A nanobody against a Collinsella SCP-2 sterol transfer family protein

This site on the Collinsella SCP-2 sterol transfer family protein poses a mixed chemical problem. An arginine-rich helix runs beside nonpolar side chains and a set of strands that carry glutamates, so a binder meets positive, oily and negative surfaces within a short distance. All structures and binding effects described here are computed, and none is measured.

Target sequence: MRELFDARAVLFQSEDEGESLCIECAATREGGLAVLQESDGPLTLWCFEESPHRIETEVAPEDMGALLVHFRADNAGMLPAMLRMRFTGHESGQRIRRMLRGLQVPYRVYENAPVR

Starting nanobody: QVQLVESGGGLVQPRGSLRLSCAASGFTFILSSMSWYRQAPGKEREMVSTISKGDGSTNYSDSVKGRFTISRDNAKNTVYLHMNSLKPEDTAVYYCNAEYGWLEPWGQGTQVTVSS

Modelled complex:
Amino acid sequence: MRELFDARAVLFQSEDEGESLCIECAATREGGLAVLQESDGPLTLWCFEESPHRIETEVAPEDMGALLVHFRADNAGMLPAMLRMRFTGHESGQRIRRMLRGLQVPYRVYENAPVR
Amino acid sequence: QVQLVESGGGLVQPRGSLRLSCAASGFTFILSSMSWYRQAPGKEREMVSTISKGDGSTNYSDSVKGRFTISRDNAKNTVYLHMNSLKPEDTAVYYCNAEYGWLEPWGQGTQVTVSS
Repeated sequence: MRELFDARAVLFQSEDEGESLCIECAATREGGLAVLQESDGPLTLWCFEESPHRIETEVAPEDMGALLVHFRADNAGMLPAMLRMRFTGHESGQRIRRMLRGLQVPYRVYENAPVR
Repeated sequence: QVQLVESGGGLVQPRGSLRLSCAASGFTFILSSMSWYRQAPGKEREMVSTISKGDGSTNYSDSVKGRFTISRDNAKNTVYLHMNSLKPEDTAVYYCNAEYGWLEPWGQGTQVTVSS
């Protein structure tokens, strides 16, 4: 499938005192949404007992309807740029989840250790 | 050290009830939104219920509305999930999660099994 829009966007990125944090979102190849948070450093290790650490929030393609209506978007590929305009800062992933809950959009969370 | 420790899981008959508890330590509990997620065998971790920091507003997945109640006791740094009218499809490992800035600690999980 050919993407017609920017399918990914960085919502927040920082490096400070040996801690890195990157939050980005992307349309999936199946037409859903992924929000990826990766961090590495002493605070990450303190919180998760492993570092680097990655958290992924996913909305399946079949669950995207209300989200697309909310943004007046024709497809998932339009969402990363729209999300970047509204969700910035180190809490962007959590703020997106709060929006999904408010819209009654089901989502799932994957917790991956990047130590592979 | 951040810790979330779930308890109260077990084996229960259909239409029975359970109360799950999640004790939190190592962070400022009142500044966190608390959630319960569950993961059934072979499935992804899905949101069950959330209780917000501040005003304590609650959110529930459609699959548990009217049957489950989330609550928090800020004096005890504890969040609860009261589960009524349990069904076999509620069988899962239940995880406590905190949203504390970009930090999202998770508990180890407690098993809930609903069977005849």

Numbering is sequential along each chain, with no antibody scheme. At the start, the binder's CDR3 loop lies against both the target's basic helix (Q94, R97, R98, R101) and its nonpolar L43, W46 and C47, while the binder's framework meets the target strand from Y107 to E111. Each mutant is made from, and compared with, the reference, meaning the best design so far.

1. Re: G101->I + E104->Q in CDR3, the mutant is predicted to bind the target far more loosely. In the reference, binder G101 grazes target E91 and Q94, while binder E104 hydrogen-bonds to target Q94 and forms a salt bridge with R97. The mutant cannot be placed reliably. A branched side chain replacing glycine may strain the loop, but that cannot be separated from the loss of charge. The starting design remains the reference.

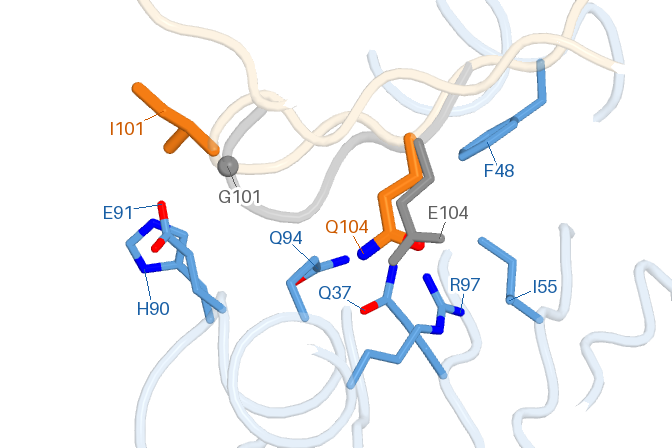
G101->I + E104->Q laid onto the reference pose near target H90, E91, Q94 and R97, with old side chains gray, new ones orange and target residues blue. In every panel, a dashed line is a polar contact in that particular model; the text follows the consensus of the predictions, so the two can differ.

2. E104->L likely favors complex formation, by prediction. The binder gives up the glutamate's hydrogen bond to target Q94 and salt bridge to R97, and the leucine rests against target F48, I55 and R97. The backbone of binder G101 gains a hydrogen bond to target Q94, although binder K53 now lies near the like-charged target R98. Covering nonpolar surface seems worth more here than an ion pair. This mutant becomes the reference.

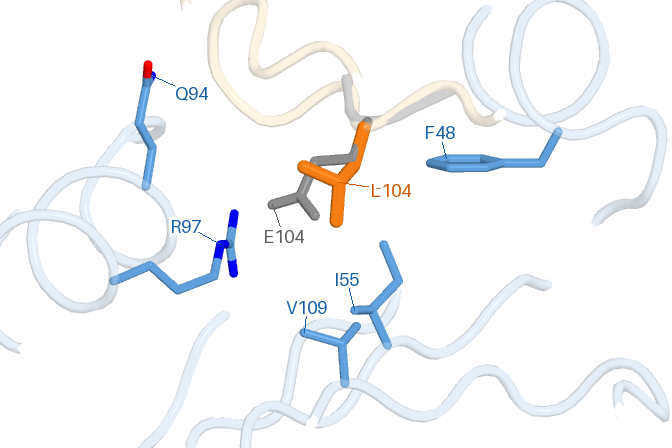
E104->L with target F48, I55, Q94, R97 and V109.

3. With S33->D + L104->W in place, the binder is predicted to bind the target better. In CDR1, S33 only brushes the target helix, whereas D33 hydrogen-bonds to target Q94 and pairs with R98 and R101. Binder W104 keeps the leucine's partners and extends to target V109. Charge pairing and wider nonpolar contact are both plausible causes, and this mutant does not distinguish them. Both changes are carried forward.

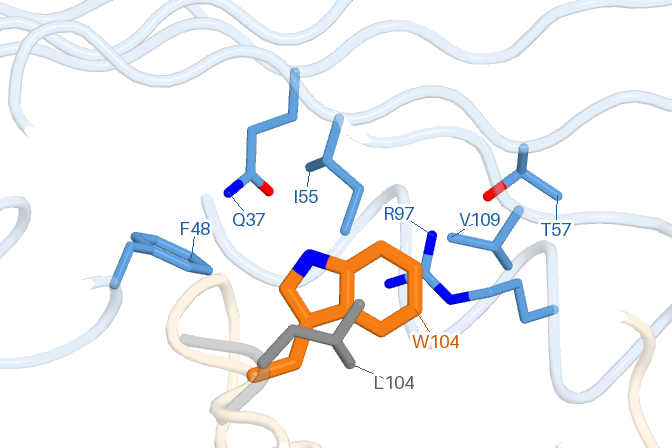
L104->W among target Q37, F48, I55, T57, R97 and V109.

4. When D33->N is introduced into the reference, predicted binding is essentially unchanged. The amide is similar in size but neutral, and it loses the hydrogen bond to target Q94 and the salt bridges to R98 and R101. Binder K53 also ceases to crowd target R98, which may offset some of the loss. A charge at binder position 33 appears dispensable, though the reference keeps D33.

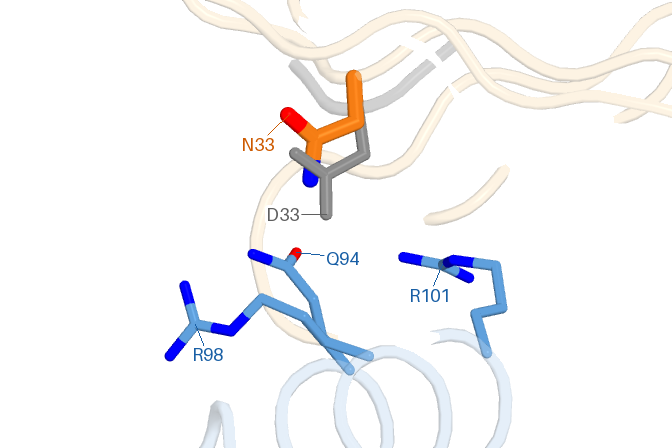
D33->N beside target Q94, R98 and R101.

5. Incorporating W104->Y is expected to reduce affinity. Tyrosine touches the same target residues as tryptophan: F48, I55, R97 and V109. The differences lie in the framework, where binder Y37 loses target Y107 and V109 while binder W106 gains target E111. The smaller, hydroxyl-bearing ring may fill the space less well, although its own contacts do not show this. W104 stays.

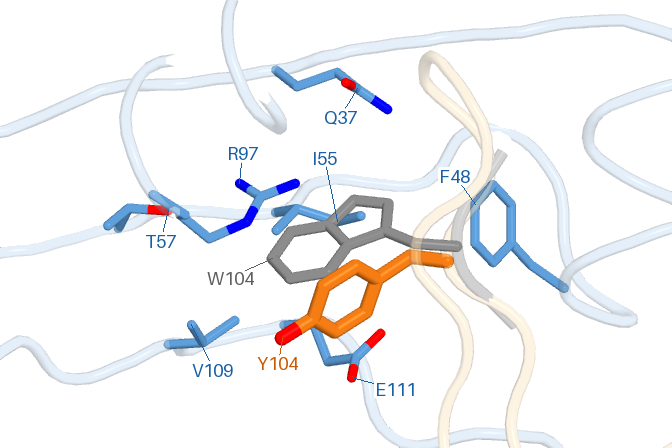
W104->Y with target F48, I55, R97, V109 and E111.

6. For K53->Y + E99->Y, the prediction is much looser binding. The CDR2 change removes a positive charge near target R98, which in principle relieves repulsion. The CDR3 change removes the carboxylate that pairs with target R97 and R101. No dependable pose emerges, so blaming the lost salt bridges is an inference, and neither change is kept.

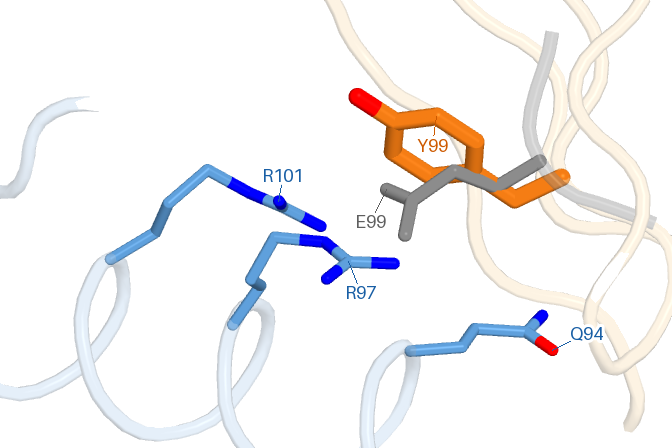
E99->Y beside target Q94, R97 and R101.

7. E99->L is predicted to strongly disfavor complex formation. Leucine offers a nonpolar surface of roughly glutamate's size but cannot pair with target R97 and R101, and the mutant's position on the target is uncertain. Because this change stands alone, it ties a large loss to binder position 99, probably through the missing charge. The reference is unchanged.

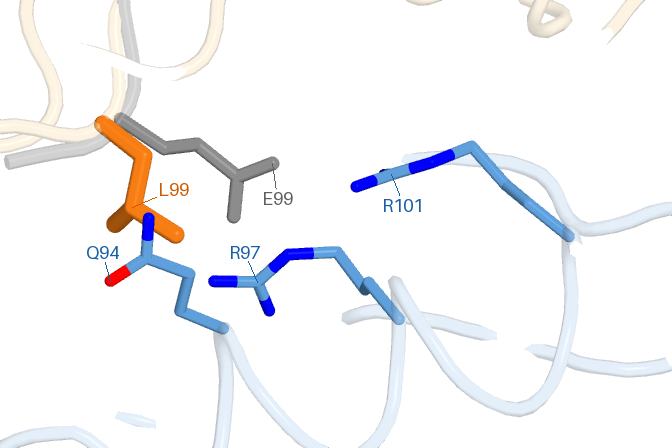
E99->L laid onto the reference pose, with target Q94, R97 and R101.

8. With W102->T + W104->I in place, the modelled binder binds far worse. In the reference, binder W102 spreads across target E19, L21, Q37, S39, L43 and H90, and its backbone hydrogen-bonds to Q37 and H90. Binder W104 covers the patch around target F48 and I55. The mutant yields no trustworthy pose. Smaller, beta-branched residues probably leave much of this surface uncovered, but the share of each change is unknown. Both tryptophans stay.

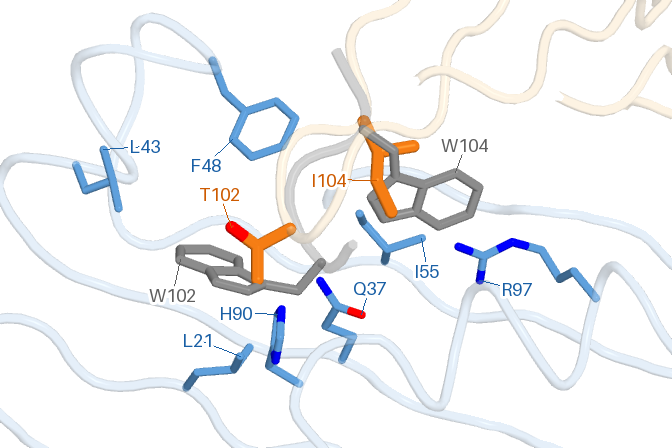
W102->T + W104->I among target L21, Q37, L43, F48, I55, H90 and R97.

9. When G101->M + L103->F is introduced, computed binding is greatly weakened. In the reference, binder G101 hydrogen-bonds through its backbone to target Q94, and binder L103 leans on target C47. The new contacts cannot be assigned with confidence. Added bulk on either side of binder W102 may prevent the loop from seating, with either change potentially responsible. Neither is retained.

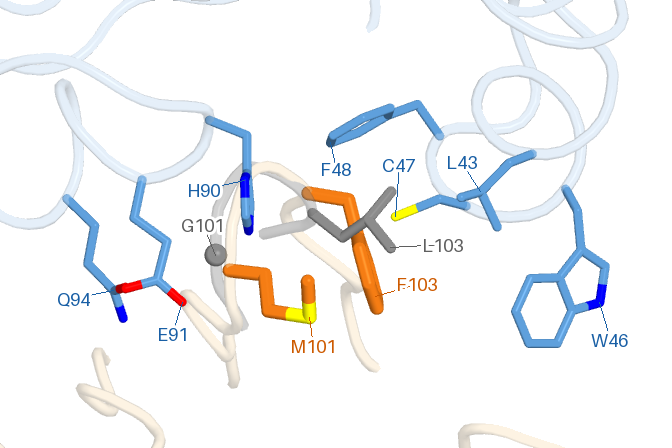
G101->M + L103->F near target L43, W46, C47, H90 and Q94.

10. Incorporating W104->D is predicted to lower affinity. Aspartate hydrogen-bonds to target Q94 and forms a salt bridge with R97, much as the original glutamate does, but gives up target F48, I55 and V109. As with E104->L, the comparison suggests that polar bonds here do not repay the loss of nonpolar packing. The reference keeps W104.

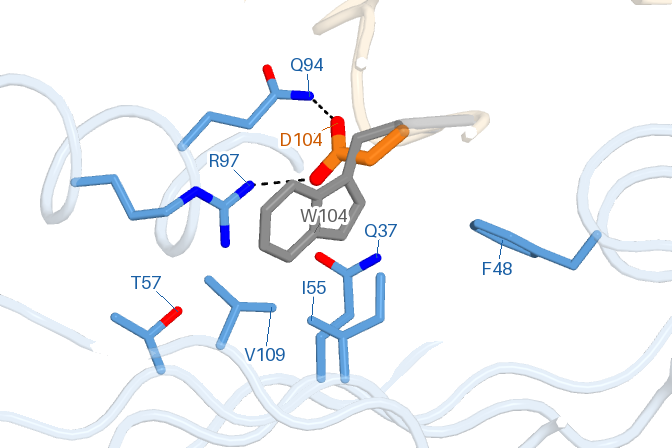
W104->D with target F48, I55, Q94, R97 and V109.

11. E99->V likely disfavors complex formation, by a large computed margin. Valine preserves the backbone hydrogen bond and packing with target Q94, but the salt bridges to target R97 and R101 vanish. Binder Y37 also leaves target Y107 and V109. Holding target Q94 thus seems insufficient without a charge to meet the arginines. E99 stays.

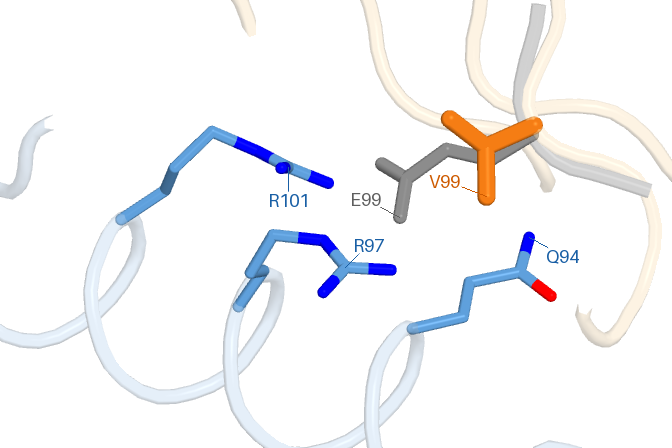
E99->V facing target Q94, R97 and R101.

12. Re: N59->F + E99->H, the mutant is expected to bind far more loosely. In CDR2, F59 still touches target R101 but lacks the asparagine's hydrogen bond to its backbone. Binder H99, probably mostly neutral, holds target Q94 and forms no salt bridges. The result resembles the single changes at binder position 99, so any separate cost of F59 is unknown. Both changes are dropped.

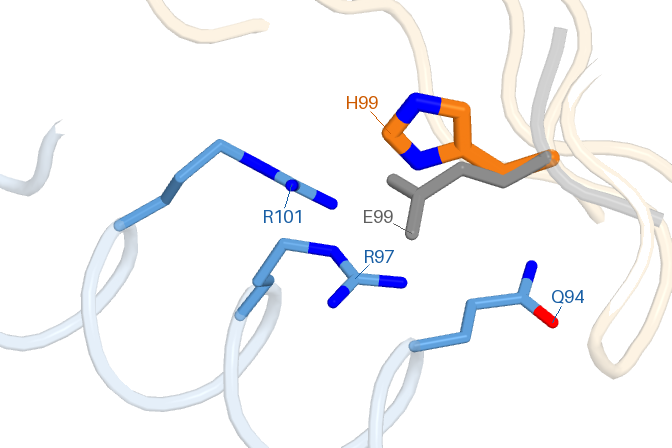
E99->H next to target Q94, R97 and R101.

13. With Y100->W in place, the binder is predicted to bind about the same. This CDR3 tyrosine only skims target Q94, whereas tryptophan lies against target W46. Meanwhile binder E99 loses its packing against target R97. The added aromatic contact brings no evident net benefit, and Y100 remains.

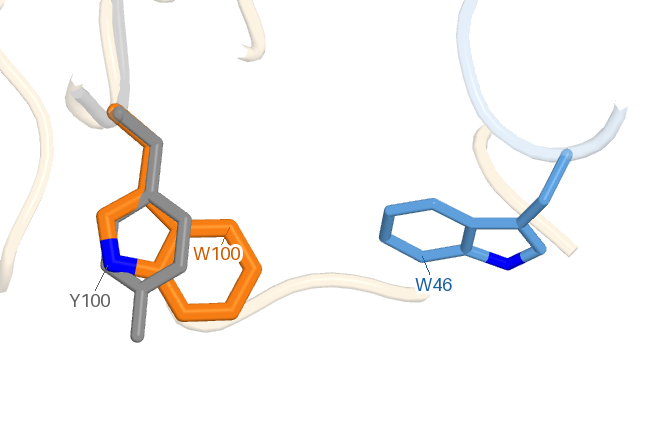
Y100->W with target W46.

14. When L103->A is introduced, modelled binding is weakened. Alanine still touches target C47 and adds F48, but the binder shifts on the target. Binder V2 loses target W46 and binder Y37 loses target Y107, despite new contacts with target R101 and V109. Leucine may act as a spacer that sets how the binder sits, and it is retained.

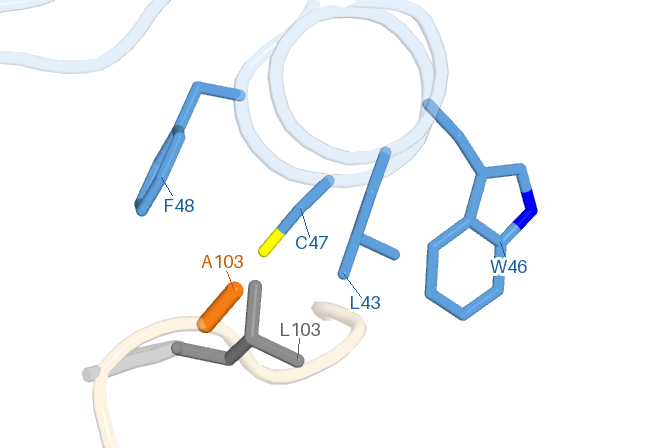
L103->A near target L43, W46, C47 and F48.

15. Incorporating P105->N is not expected to alter affinity appreciably. At the end of CDR3, proline's packing against target C47 gives way to a hydrogen bond with that residue's backbone. Binder T50 and W104 gain hydrogen bonds to target R101 and E111, respectively, while binder R45 loses its links to target V109 and E111. Gains and losses may cancel, and P105 stays.

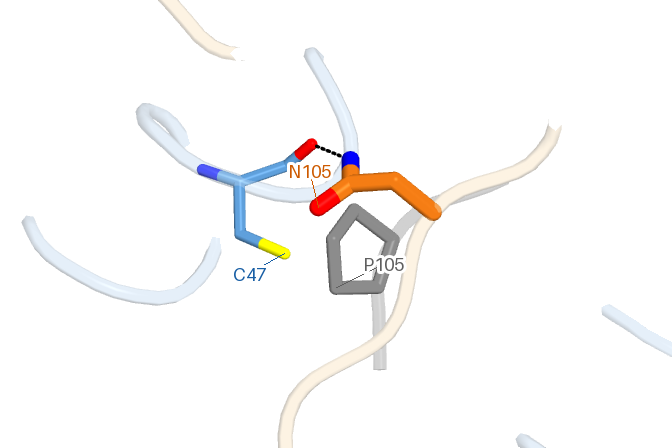
P105->N beside target C47.

16. For P105->I, predicted binding is much like that of the reference. Isoleucine has no persistent contact with the target, and the pose moves. Binder L31 and D33 gain contacts with target Q94, while binder Y37 leaves target Y107 and V109. Neither the proline's contact with target C47 nor those of binder Y37 therefore seem indispensable. The reference stands.

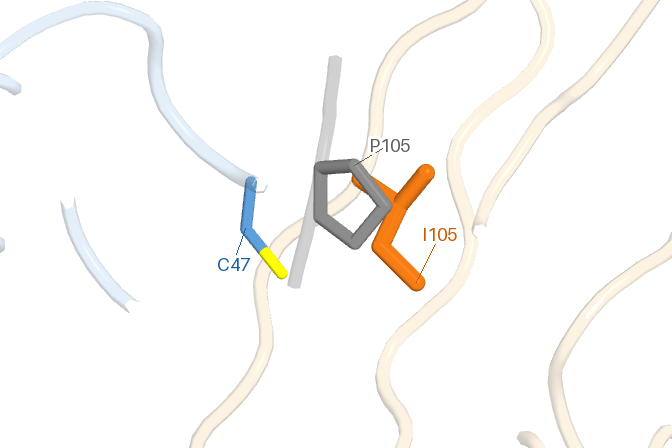
P105->I beside target C47.

17. G26->L is predicted to favor complex formation. This CDR1 glycine lies just within reach of target W46, and the leucine makes no lasting target contact. The only other difference is that binder E99 no longer packs against target R97, though their salt bridge remains. The contacts do not explain the gain. This mutant becomes the reference.

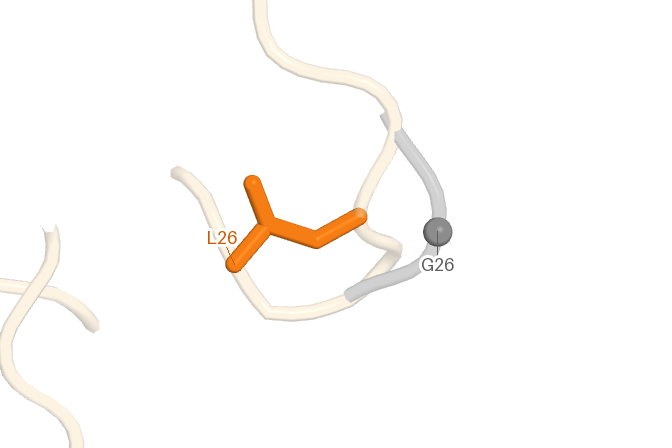
G26->L, with no target residue near enough to be drawn.

18. With D33->T in place, computed binding stays about the same. Threonine only grazes target Q94 and R101, giving up the aspartate's hydrogen bond and salt bridges, and binder K53 is again no longer close to target R98. Together with D33->N, this hints that W104 supplies much of the gain in mutant 3, although serine is never tested alongside W104. D33 is kept.

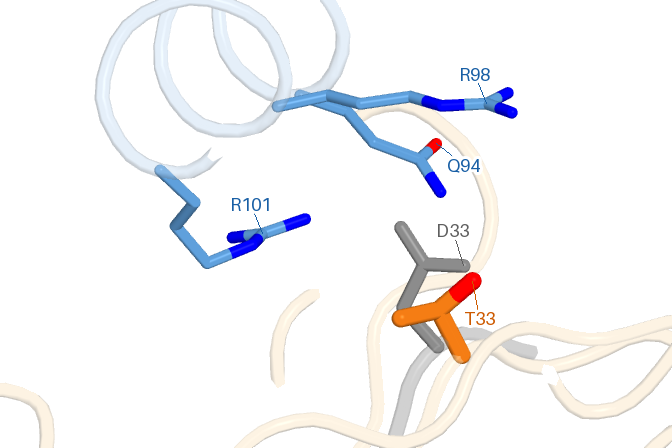
D33->T near target Q94, R98 and R101.

The best design overall is mutant 17, which carries G26->L + S33->D + E104->W relative to the start. It is predicted to bind far better than the starting nanobody, and its interface is modelled with confidence.

Final sequence: QVQLVESGGGLVQPRGSLRLSCAASLFTFILSDMSWYRQAPGKEREMVSTISKGDGSTNYSDSVKGRFTISRDNAKNTVYLHMNSLKPEDTAVYYCNAEYGWLWPWGQGTQVTVSS

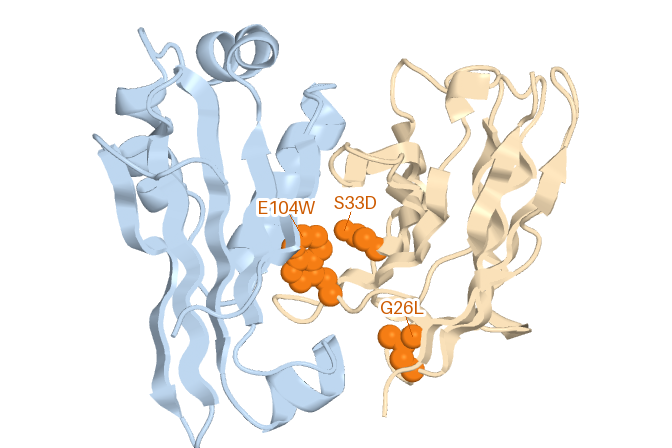
The whole final complex, with the target pale blue, the binder pale orange and the side chains that differ from the start as orange spheres.

The predictions favor a binder whose CDR3 places charge and nonpolar bulk at distinct positions. Binder position 99 wants a glutamate facing target R97 and R101, since every mutant that replaces it fares far worse. Position 104 also neighbours target R97, yet prefers a large nonpolar side chain over target F48, I55 and V109: leucine outperforms glutamate, and tryptophan outperforms tyrosine and aspartate. Between them, the predictions favor binder L103 over alanine and support keeping G101 and the broadly engaged W102, although those last two are changed only in pairs with other positions.

Around this core, binder Y37, E44, R45, M47 and W106 line the target strand from Y107 to E111, but none is varied. Binder positions 33, 100 and 105 tolerate the replacements tried, and leucine is favored over glycine at 26 for no visible reason. The predictions argue against neutralizing binder position 99, putting an acid at 104, shrinking both CDR3 tryptophans, or enlarging 101 and 103 together. They also caution against judging a salt bridge by its presence alone: binder D33 and E99 pair with the same target helix, yet only E99 appears necessary for predicted binding.